The surface to cover is a groove-like stretch of the target where greasy and positively charged residues sit side by side. The target is a mobile element protein from Marinobacterium, and the sequence may be only one domain of it. Its helices offer L45, R46, I49, Y53, L75, Y81, L82, R85 and Q89, while its loops add H19, L20, I21, R23, K43, Q44, R78 and G79. The binder is a 78-residue minibinder that meets this surface with two helices. Every structure and every binding effect described here comes from computation, not from the bench.

Target sequence: MQFQINRQLELFRIQEDSHLIYRGDQNVIVLRYLQRRVAARPKQLRNHIRRVYLAIKSRDSEHLTGALIDLILVLHGRGRYLINRMLDQSKPLLQPAHLRLMRQVTDSGNIERLRTLSQGESVLSNGGMPLAVAL

Starting binder sequence: MSLSKLGLTAKEAEKIFEIADKIAKEYSETFEEAFFNSGNPAAFAAYEKNNKILDALLEIMDPILEAEDDDDFDDDDD

Here is the predicted structure of the unmutated complex.
Amino acid sequence: MQFQINRQLELFRIQEDSHLIYRGDQNVIVLRYLQRRVAARPKQLRNHIRRVYLAIKSRDSEHLTGALIDLILVLHGRGRYLINRMLDQSKPLLQPAHLRLMRQVTDSGNIERLRTLSQGESVLSNGGMPLAVAL
Amino acid sequence: MSLSKLGLTAKEAEKIFEIADKIAKEYSETFEEAFFNSGNPAAFAAYEKNNKILDALLEIMDPILEAEDDDDFDDDDD
């Protein structure tokens, strides 16, 4: 009962909140909500940015990696300054090899190289996940 | 929504997107690190201003990105 009520309350709050940084205490629920919103409306950059910042706040390195992959994929060779901003903020939580690859594909615009990353939290690459095939 | 409904050509939209993108990076180094690593009230006030700036830039970029996907077929015939 209390778990379901708290989930519903936080979902209402995040829908009305215009802030990019989630300040509540329901990080897991809100991260999964934002992941679903990105899957449903992938071109809404605001939800990608909310997802990245919440993953950083939560120190959830796996979700952060998937969120960054989705951000880079949706921008499809554009938005390199915004992406590098997010990568700079994410650096302490990312594997160095993943960070280097993400910077390389962002700067070149050649996003096909992201296929070497294994990420179950990515929602835009799940249909053609070469990382899943490679593993 | 299409780029024509936004009142923009493809070249205008690309330029606006690039400018907004570049501005978003310019504010990244001042402040969000201070907020995440500090309880300083002045850092918090600067964070709130920076957050509003980034949010406004995303309000510019989001409709352009969505319109480009909707317009790939209809507007590219021009």

In the starting design, helix 1 of the binder sets F17 on target L75 and D21 on the backbone of R80, Y81 and L82. Helix 2 sets L58 and L65 among target L20, L45 and I49 or beside K43, with acids D55 and E59 facing R46. All swaps below are in the binder, and each candidate is compared with the running best, which at first is this starting design.

## Y47→R with I64→Q

Problem: Both swaps fall in helix 2. Y47 becomes a charged arginine and I64 a polar glutamine. What happens to predicted binding?

Solution: The pair is predicted to be severely damaging, and the running best stays. Y47 rests on target I21, while I64 has no steady target contact. The model finds no dependable placement for the variant, so its new contacts can't be read. Putting a charge where an aromatic ring met greasy I21 may be part of the trouble, but the swaps are not separated.

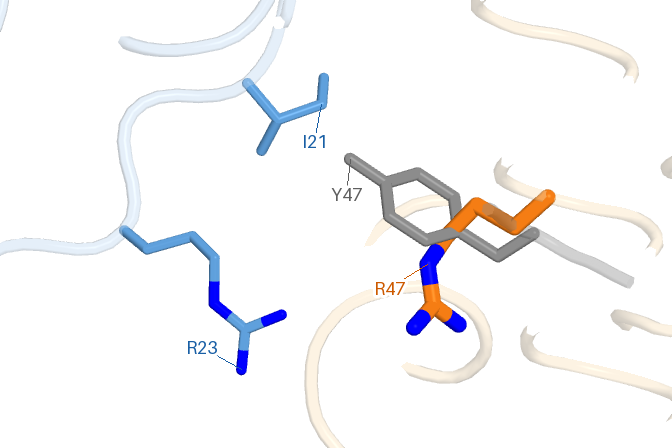
Close-up of Y47→R near target I21 and R23, with the old side chain gray, the new one orange and the target blue. Throughout, dashed lines are the polar contacts of just the one model drawn; the text goes by what most predictions agree on, which may be fewer bonds.

## A13→N with E59→D

Problem: A13 in helix 1 becomes asparagine, and E59 in helix 2 becomes the shorter acid aspartate. Does either change matter?

Solution: The pair is tolerated, with predicted affinity about level, so the running best is kept. Position 13 has no steady target contact before or after. At 59 the salt bridge to target R46 survives, as might be expected when one acid replaces another.

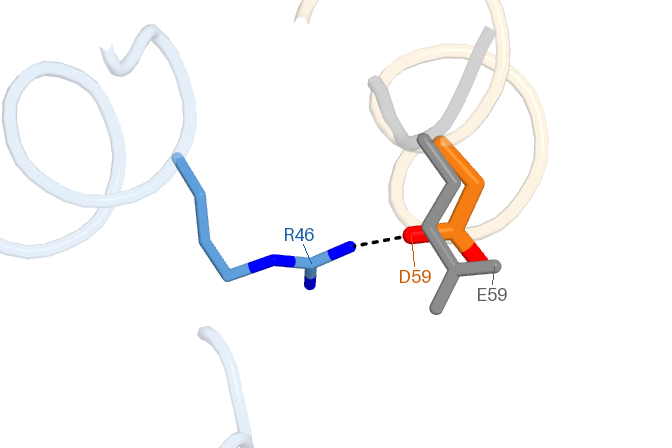
Close-up of E59→D beside target R46.

## E32→Y with D55→E

Problem: In helix 1, E32 becomes tyrosine. In helix 2, D55 becomes glutamate, the same charge on a longer side chain. Is the result stronger or weaker?

Solution: This candidate is predicted to strengthen binding and becomes the running best. E32 has no steady target contact, whereas Y32 packs on target P92 and hydrogen-bonds to the backbone of D88. D55 touches L20 and pairs with R46; E55 keeps L20 and adds a hydrogen bond to its backbone, though the salt bridge is not seen in this model. The new contacts at both positions plausibly help, but their shares are unknown.

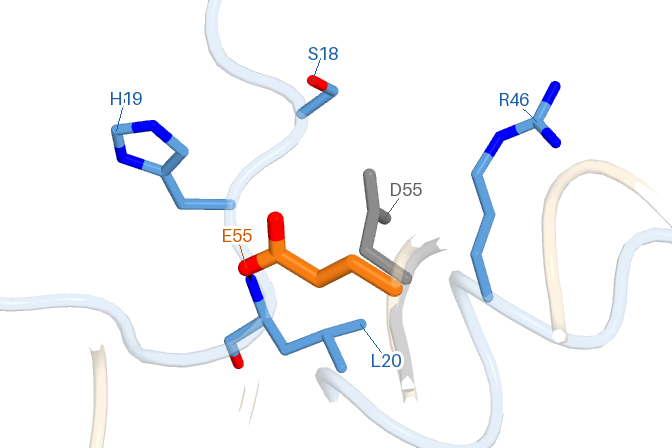
Close-up of D55→E with target S18, H19, L20 and R46.

## K25→A with E68→L

Problem: Two charged residues become greasy ones: K25 in helix 1 turns into alanine, and E68 in helix 2 into leucine. What does losing both charges do?

Solution: Predicted affinity is higher, and this candidate is the new running best. A25 still touches target Y81, as K25 did. E68 gives up its salt bridge with R78, but L68 packs on that arginine and binder E14 now pairs with it. The binder also shifts, bringing L65 onto L75 and F44 onto R23. E14 taking over the charge pairing may explain why losing E68 costs little.

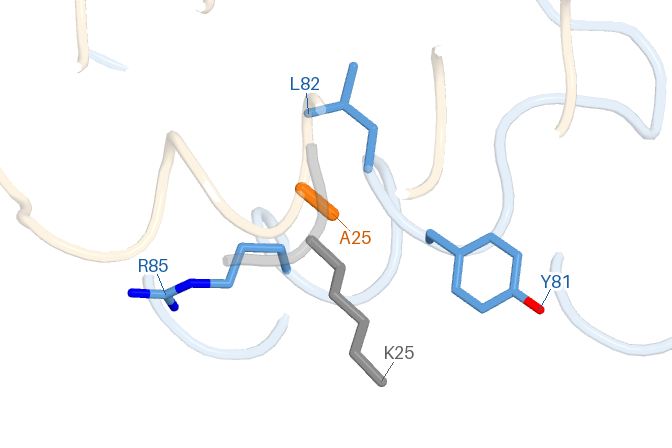
Close-up of K25→A with target Y81, L82 and R85.

## A25→K with Y32→L

Problem: Helix 1 gets its lysine back at 25, and Y32 becomes leucine. Does the restored charge pay off?

Solution: This candidate is predicted to weaken binding, so the running best is unchanged. K25 gains plenty: contact with target Y81, N84 and R85, and a salt bridge with D88. Y32 is only grazing I21 and K57, and L32 packs on Q89 instead. The binder shifts, and M61 loses L45. On paper the contacts mostly improve, so they don't explain the loss.

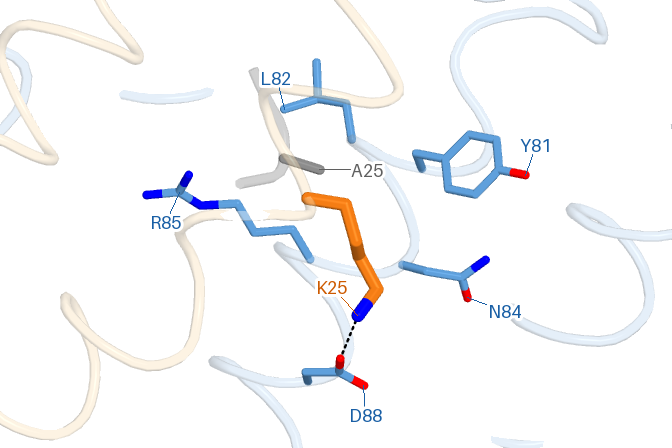
Close-up of A25→K with target Y81, L82, N84, R85 and D88.

## F44→Y with D62→I

Problem: In helix 2, F44 gains a hydroxyl as tyrosine, while D62 trades its charge for isoleucine. How does the candidate fare?

Solution: The two swaps are predicted to be tolerated together, leaving the running best in place. F44 lies on target R23, and Y44 has only slight contact with it. D62 hydrogen-bonds to the backbone of L45; I62 cannot do so through its side chain, yet still packs on Q44 and L45. That retained packing may soften the loss.

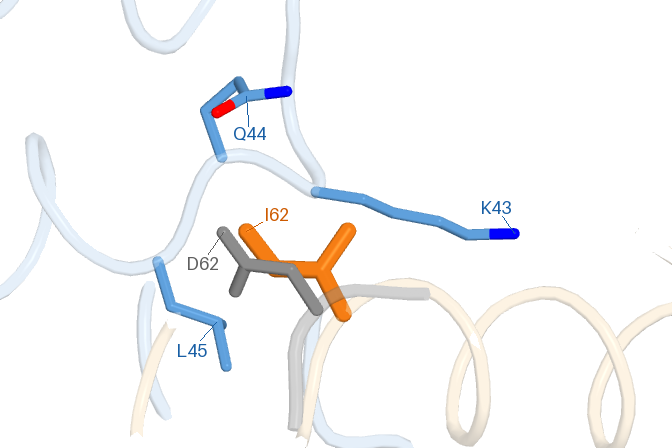
Close-up of D62→I with target K43, Q44 and L45.

## S28→E with F31→K

Problem: Two helix 1 residues become charged: S28 turns acidic and F31 basic. Do the new charges find partners?

Solution: One does, yet predicted affinity hardly moves, and the running best stays. E28 forms a salt bridge with target R85 and reaches Y53, L82, M86 and Q89, where S28 had only backbone hydrogen bonds to R85 and Q89. F31 leaves Y53, and K31 finds no steady contact. The gain at 28 may offset the loss at 31.

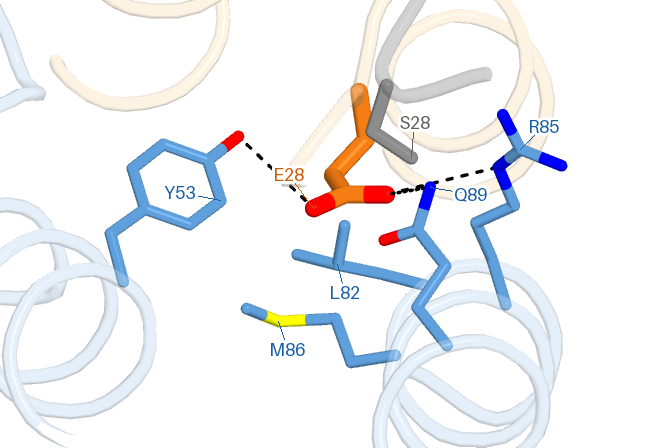
Close-up of S28→E with target Y53, L82, R85, M86 and Q89.

## D21→M with K22→V

Problem: Neighbours in helix 1 both lose their charge, D21 to methionine and K22 to valine. Can greasy contact replace what was there?

Solution: Apparently not: the pair is predicted to be highly damaging, and the running best holds. D21 hydrogen-bonds to the backbone of target R80, Y81 and L82, and M21 merely packs on G79 and L82. V22 keeps K22's contact with Y81. The likeliest cost is the lost hydrogen bonding at 21, since methionine's side chain is a poor substitute there.

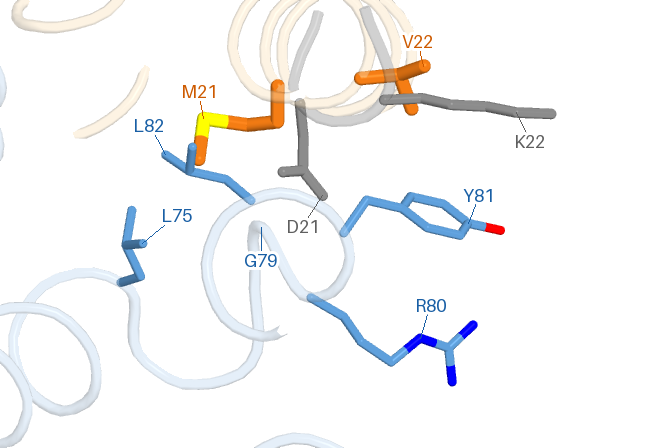
Close-up of D21→M and K22→V with target L75, G79, R80, Y81 and L82.

## F17→D with E59→R

Problem: F17 in helix 1 becomes an acid, and E59 in helix 2 becomes a base. Does the interface accept these charges?

Solution: The candidate is predicted to be damaging and is not carried forward. F17 packs on target L75 and R78. D17 gains a salt bridge with R78 and a hydrogen bond to the backbone of G79, but leaves L75. R59 sits near R46, a like charge. Either the lost greasy contact or that repulsion could be responsible.

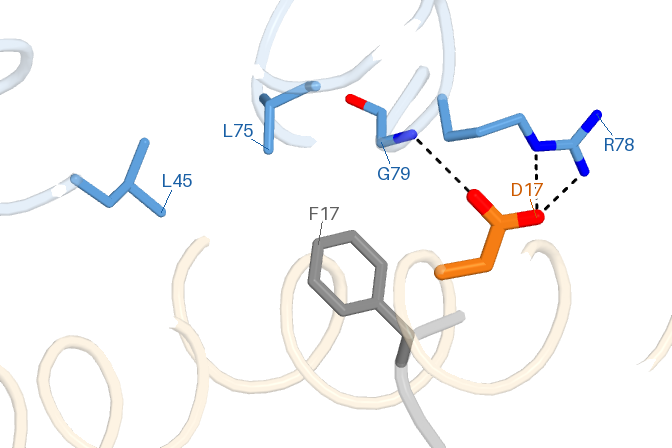
Close-up of F17→D with target L45, L75, R78 and G79.

## D62→M with E66→D

Problem: In helix 2, D62 becomes methionine and E66 shortens to aspartate. What changes at this end of the interface?

Solution: Little changes in predicted affinity, and the running best remains. M62 loses the hydrogen bond to the backbone of target L45 but packs on K43 and Q44. D66 still touches K43 and now forms a salt bridge with it, which may compensate.

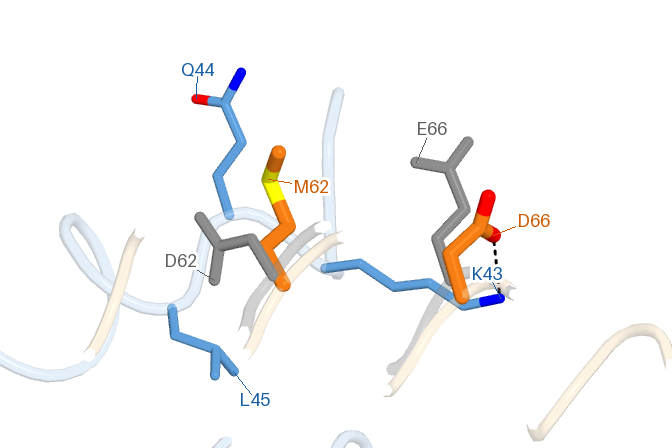
Close-up of D62→M and E66→D with target K43, Q44 and L45.

## D21→N with E29→K

Problem: D21 loses its charge but stays polar as asparagine, and E29 becomes lysine, both in helix 1. Is polarity enough at 21?

Solution: The pair is predicted to be tolerated, with the running best unchanged. N21 keeps hydrogen bonds to the backbone of target Y81 and L82, though not R80. K29 still packs on R85, as E29 did. Polarity at 21 may matter more than charge.

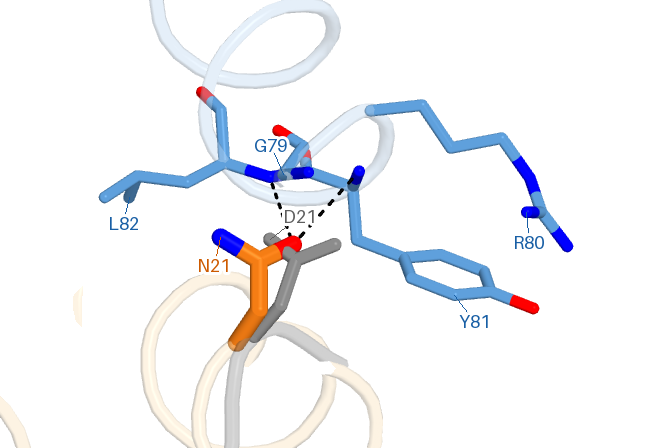
Close-up of D21→N with target G79, R80, Y81 and L82.

## F17→G with S28→A

Problem: Two helix 1 side chains shrink, F17 to glycine and S28 to alanine. Can the binder spare them?

Solution: Predicted affinity is lower, so the running best stays. G17 loses all steady contact with the target, including L75 and R78. A28 keeps a backbone hydrogen bond to Q89 but not the one to R85. The missing aromatic ring is a plausible cause, though this pair alone can't prove it.

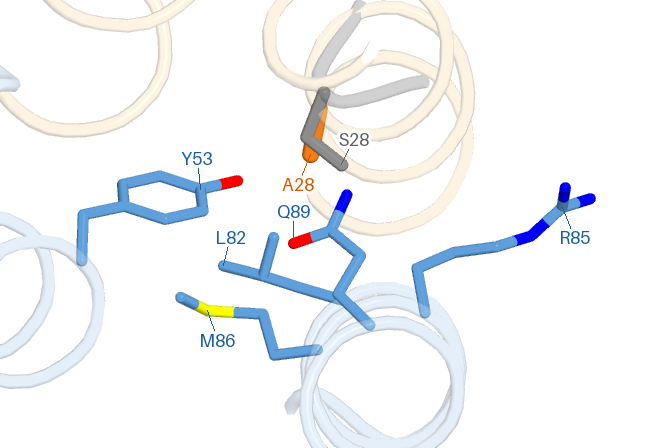
Close-up of S28→A with target Y53, L82, R85, M86 and Q89.

## E55→P with L58→K

Problem: In the middle of helix 2, E55 becomes proline and L58 becomes lysine. Does the helix still serve the interface?

Solution: These swaps are predicted to be severely damaging, and the running best is retained. E55 holds target L20 and R46, while L58 packs on L45 and I49. No dependable placement emerges for the variant. Proline disfavors the middle of a helix, which may contribute, but the lysine is not ruled out.

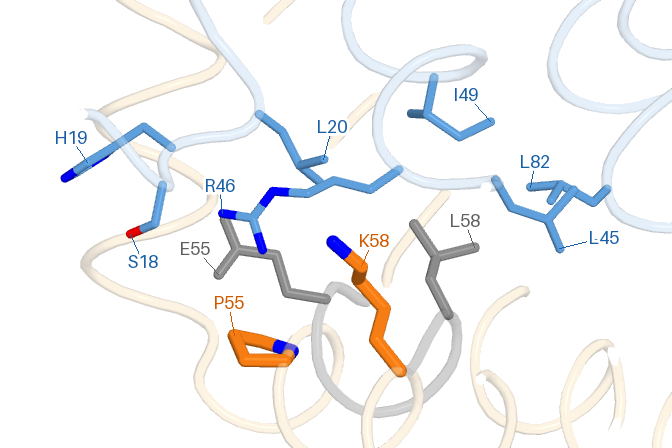
Close-up of E55→P and L58→K, laid onto the earlier design's pose, with target S18, H19, L20, L45, R46, I49 and L82.

## D21→M with E59→D

Problem: Methionine returns at 21, this time with E59→D in helix 2. Does the new partner change the verdict?

Solution: No, this candidate too is predicted to weaken binding, and the running best stands. M21 again loses the hydrogen bonds to the backbone of target R80, Y81 and L82. D59 gains a salt bridge with R46, where E59 made only slight contact. Methionine at 21 is the common thread in two losing pairs, so it is the likelier culprit.

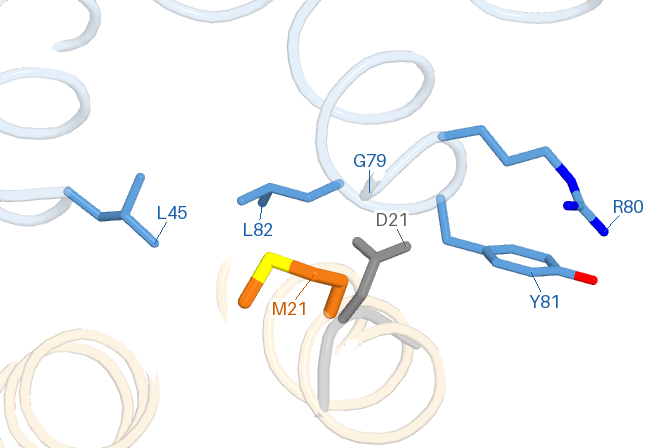
Close-up of D21→M with target L45, G79, R80, Y81 and L82.

## L58→W with D62→T

Problem: In helix 2, L58 grows into tryptophan and D62 becomes uncharged threonine. Is there room for both?

Solution: The candidate is predicted to be neutral, leaving the running best as it was. W58 packs on target L20, R46, I49 and L82, a wider spread than L58 had, but gives up L45. T62 keeps the hydrogen bond to L45's backbone. Elsewhere F44 leaves R23 and Y47 leaves I21, which may cancel the gain.

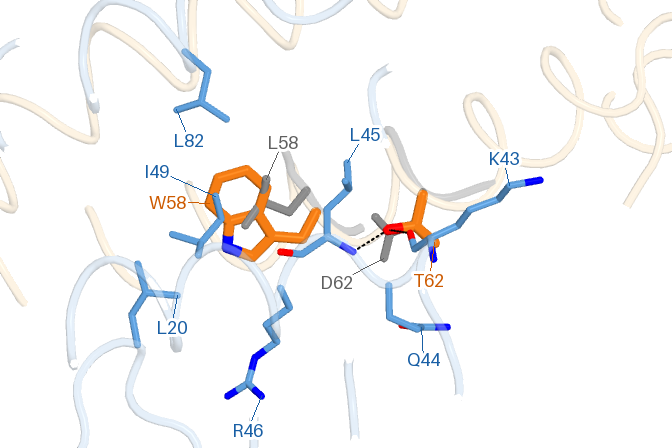
Close-up of L58→W and D62→T with target L20, K43, Q44, L45, R46, I49 and L82.

## S28→A with F44→Q

Problem: S28 in helix 1 becomes alanine again, now alongside F44→Q in helix 2. Where does this leave the design?

Solution: The pair is predicted to be advantageous and becomes the running best. A28 has backbone hydrogen bonds to target Y53 and Q89, where S28 had them to R85 and Q89. F44 packs on R23; Q44 hydrogen-bonds to it. A polar side chain may suit that charged arginine better, though the credit can't be divided.

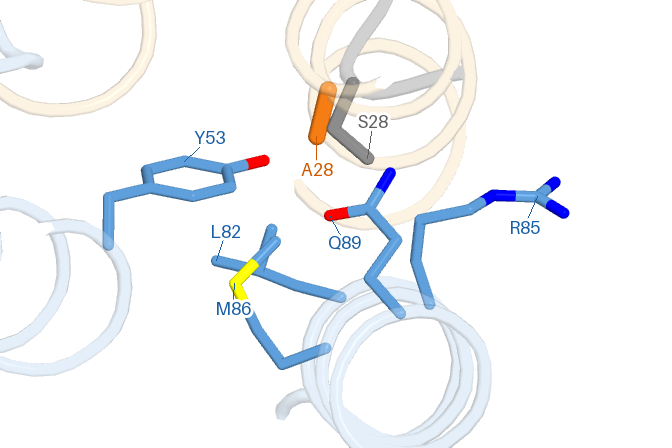
Close-up of S28→A with target Y53, L82, R85, M86 and Q89.

## E29→K with A43→G

Problem: E29 in helix 1 reverses its charge, and A43 in helix 2 becomes glycine. Is the charge needed?

Solution: Predicted affinity stays about the same, so the running best is kept. K29 still packs on target R85 but loses E29's salt bridge with it. Position 43 has no steady contact either way. New contacts from S38 to R23 and E48 to H19 may make up the difference.

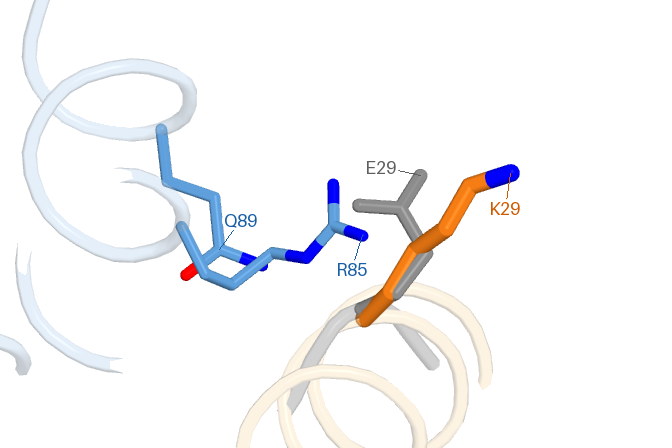
Close-up of E29→K with target R85 and Q89.

## The final design

The overall best is the S28→A, F44→Q candidate, which also carries E32→Y, D55→E, K25→A and E68→L. Its predicted affinity is far higher than the starting design's.

Final binder sequence: MSLSKLGLTAKEAEKIFEIADKIAAEYAETFYEAFFNSGNPAAQAAYEKNNKILEALLEIMDPILEALDDDDFDDDDD

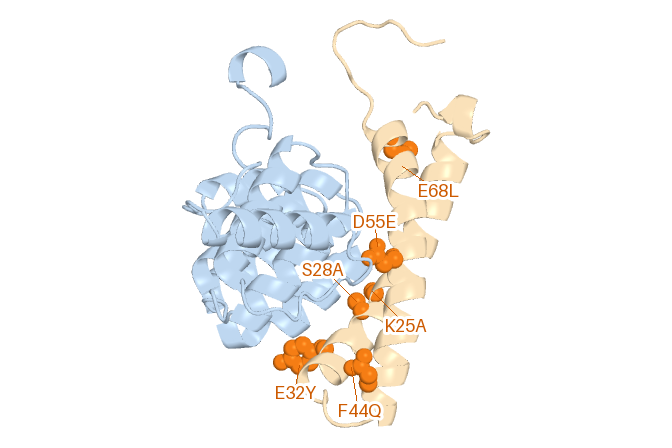
The whole final complex, with the target pale blue, the binder pale orange and side chains that differ from the start as orange spheres.

## What this target wants from a binder

The predictions favor a binder that matches the target's mix of greasy and positively charged residues. Position 21 needs a polar side chain that can hydrogen-bond to the backbone around Y81 and L82: aspartate and asparagine both serve, while methionine sits in two losing pairs. Position 17 seems to want an aromatic ring against L75 and R78, since aspartate and glycine both appear in losing candidates, though never alone.

In helix 2, a greasy residue at 58 suits L20, L45 and I49, and leucine or tryptophan will do. Glutamate at 55 suits L20 and R46, and glutamine at 44 suits R23; both arrive in winning pairs, so their own shares stay uncertain. Position 62 is forgiving, as isoleucine, methionine and threonine all hold level in their pairs, and position 29 accepts lysine.

The predictions advise against arginine at 47, and against proline at 55 together with lysine at 58. They also caution against counting contacts: lysine at 25 gains a salt bridge with D88, yet its candidate loses.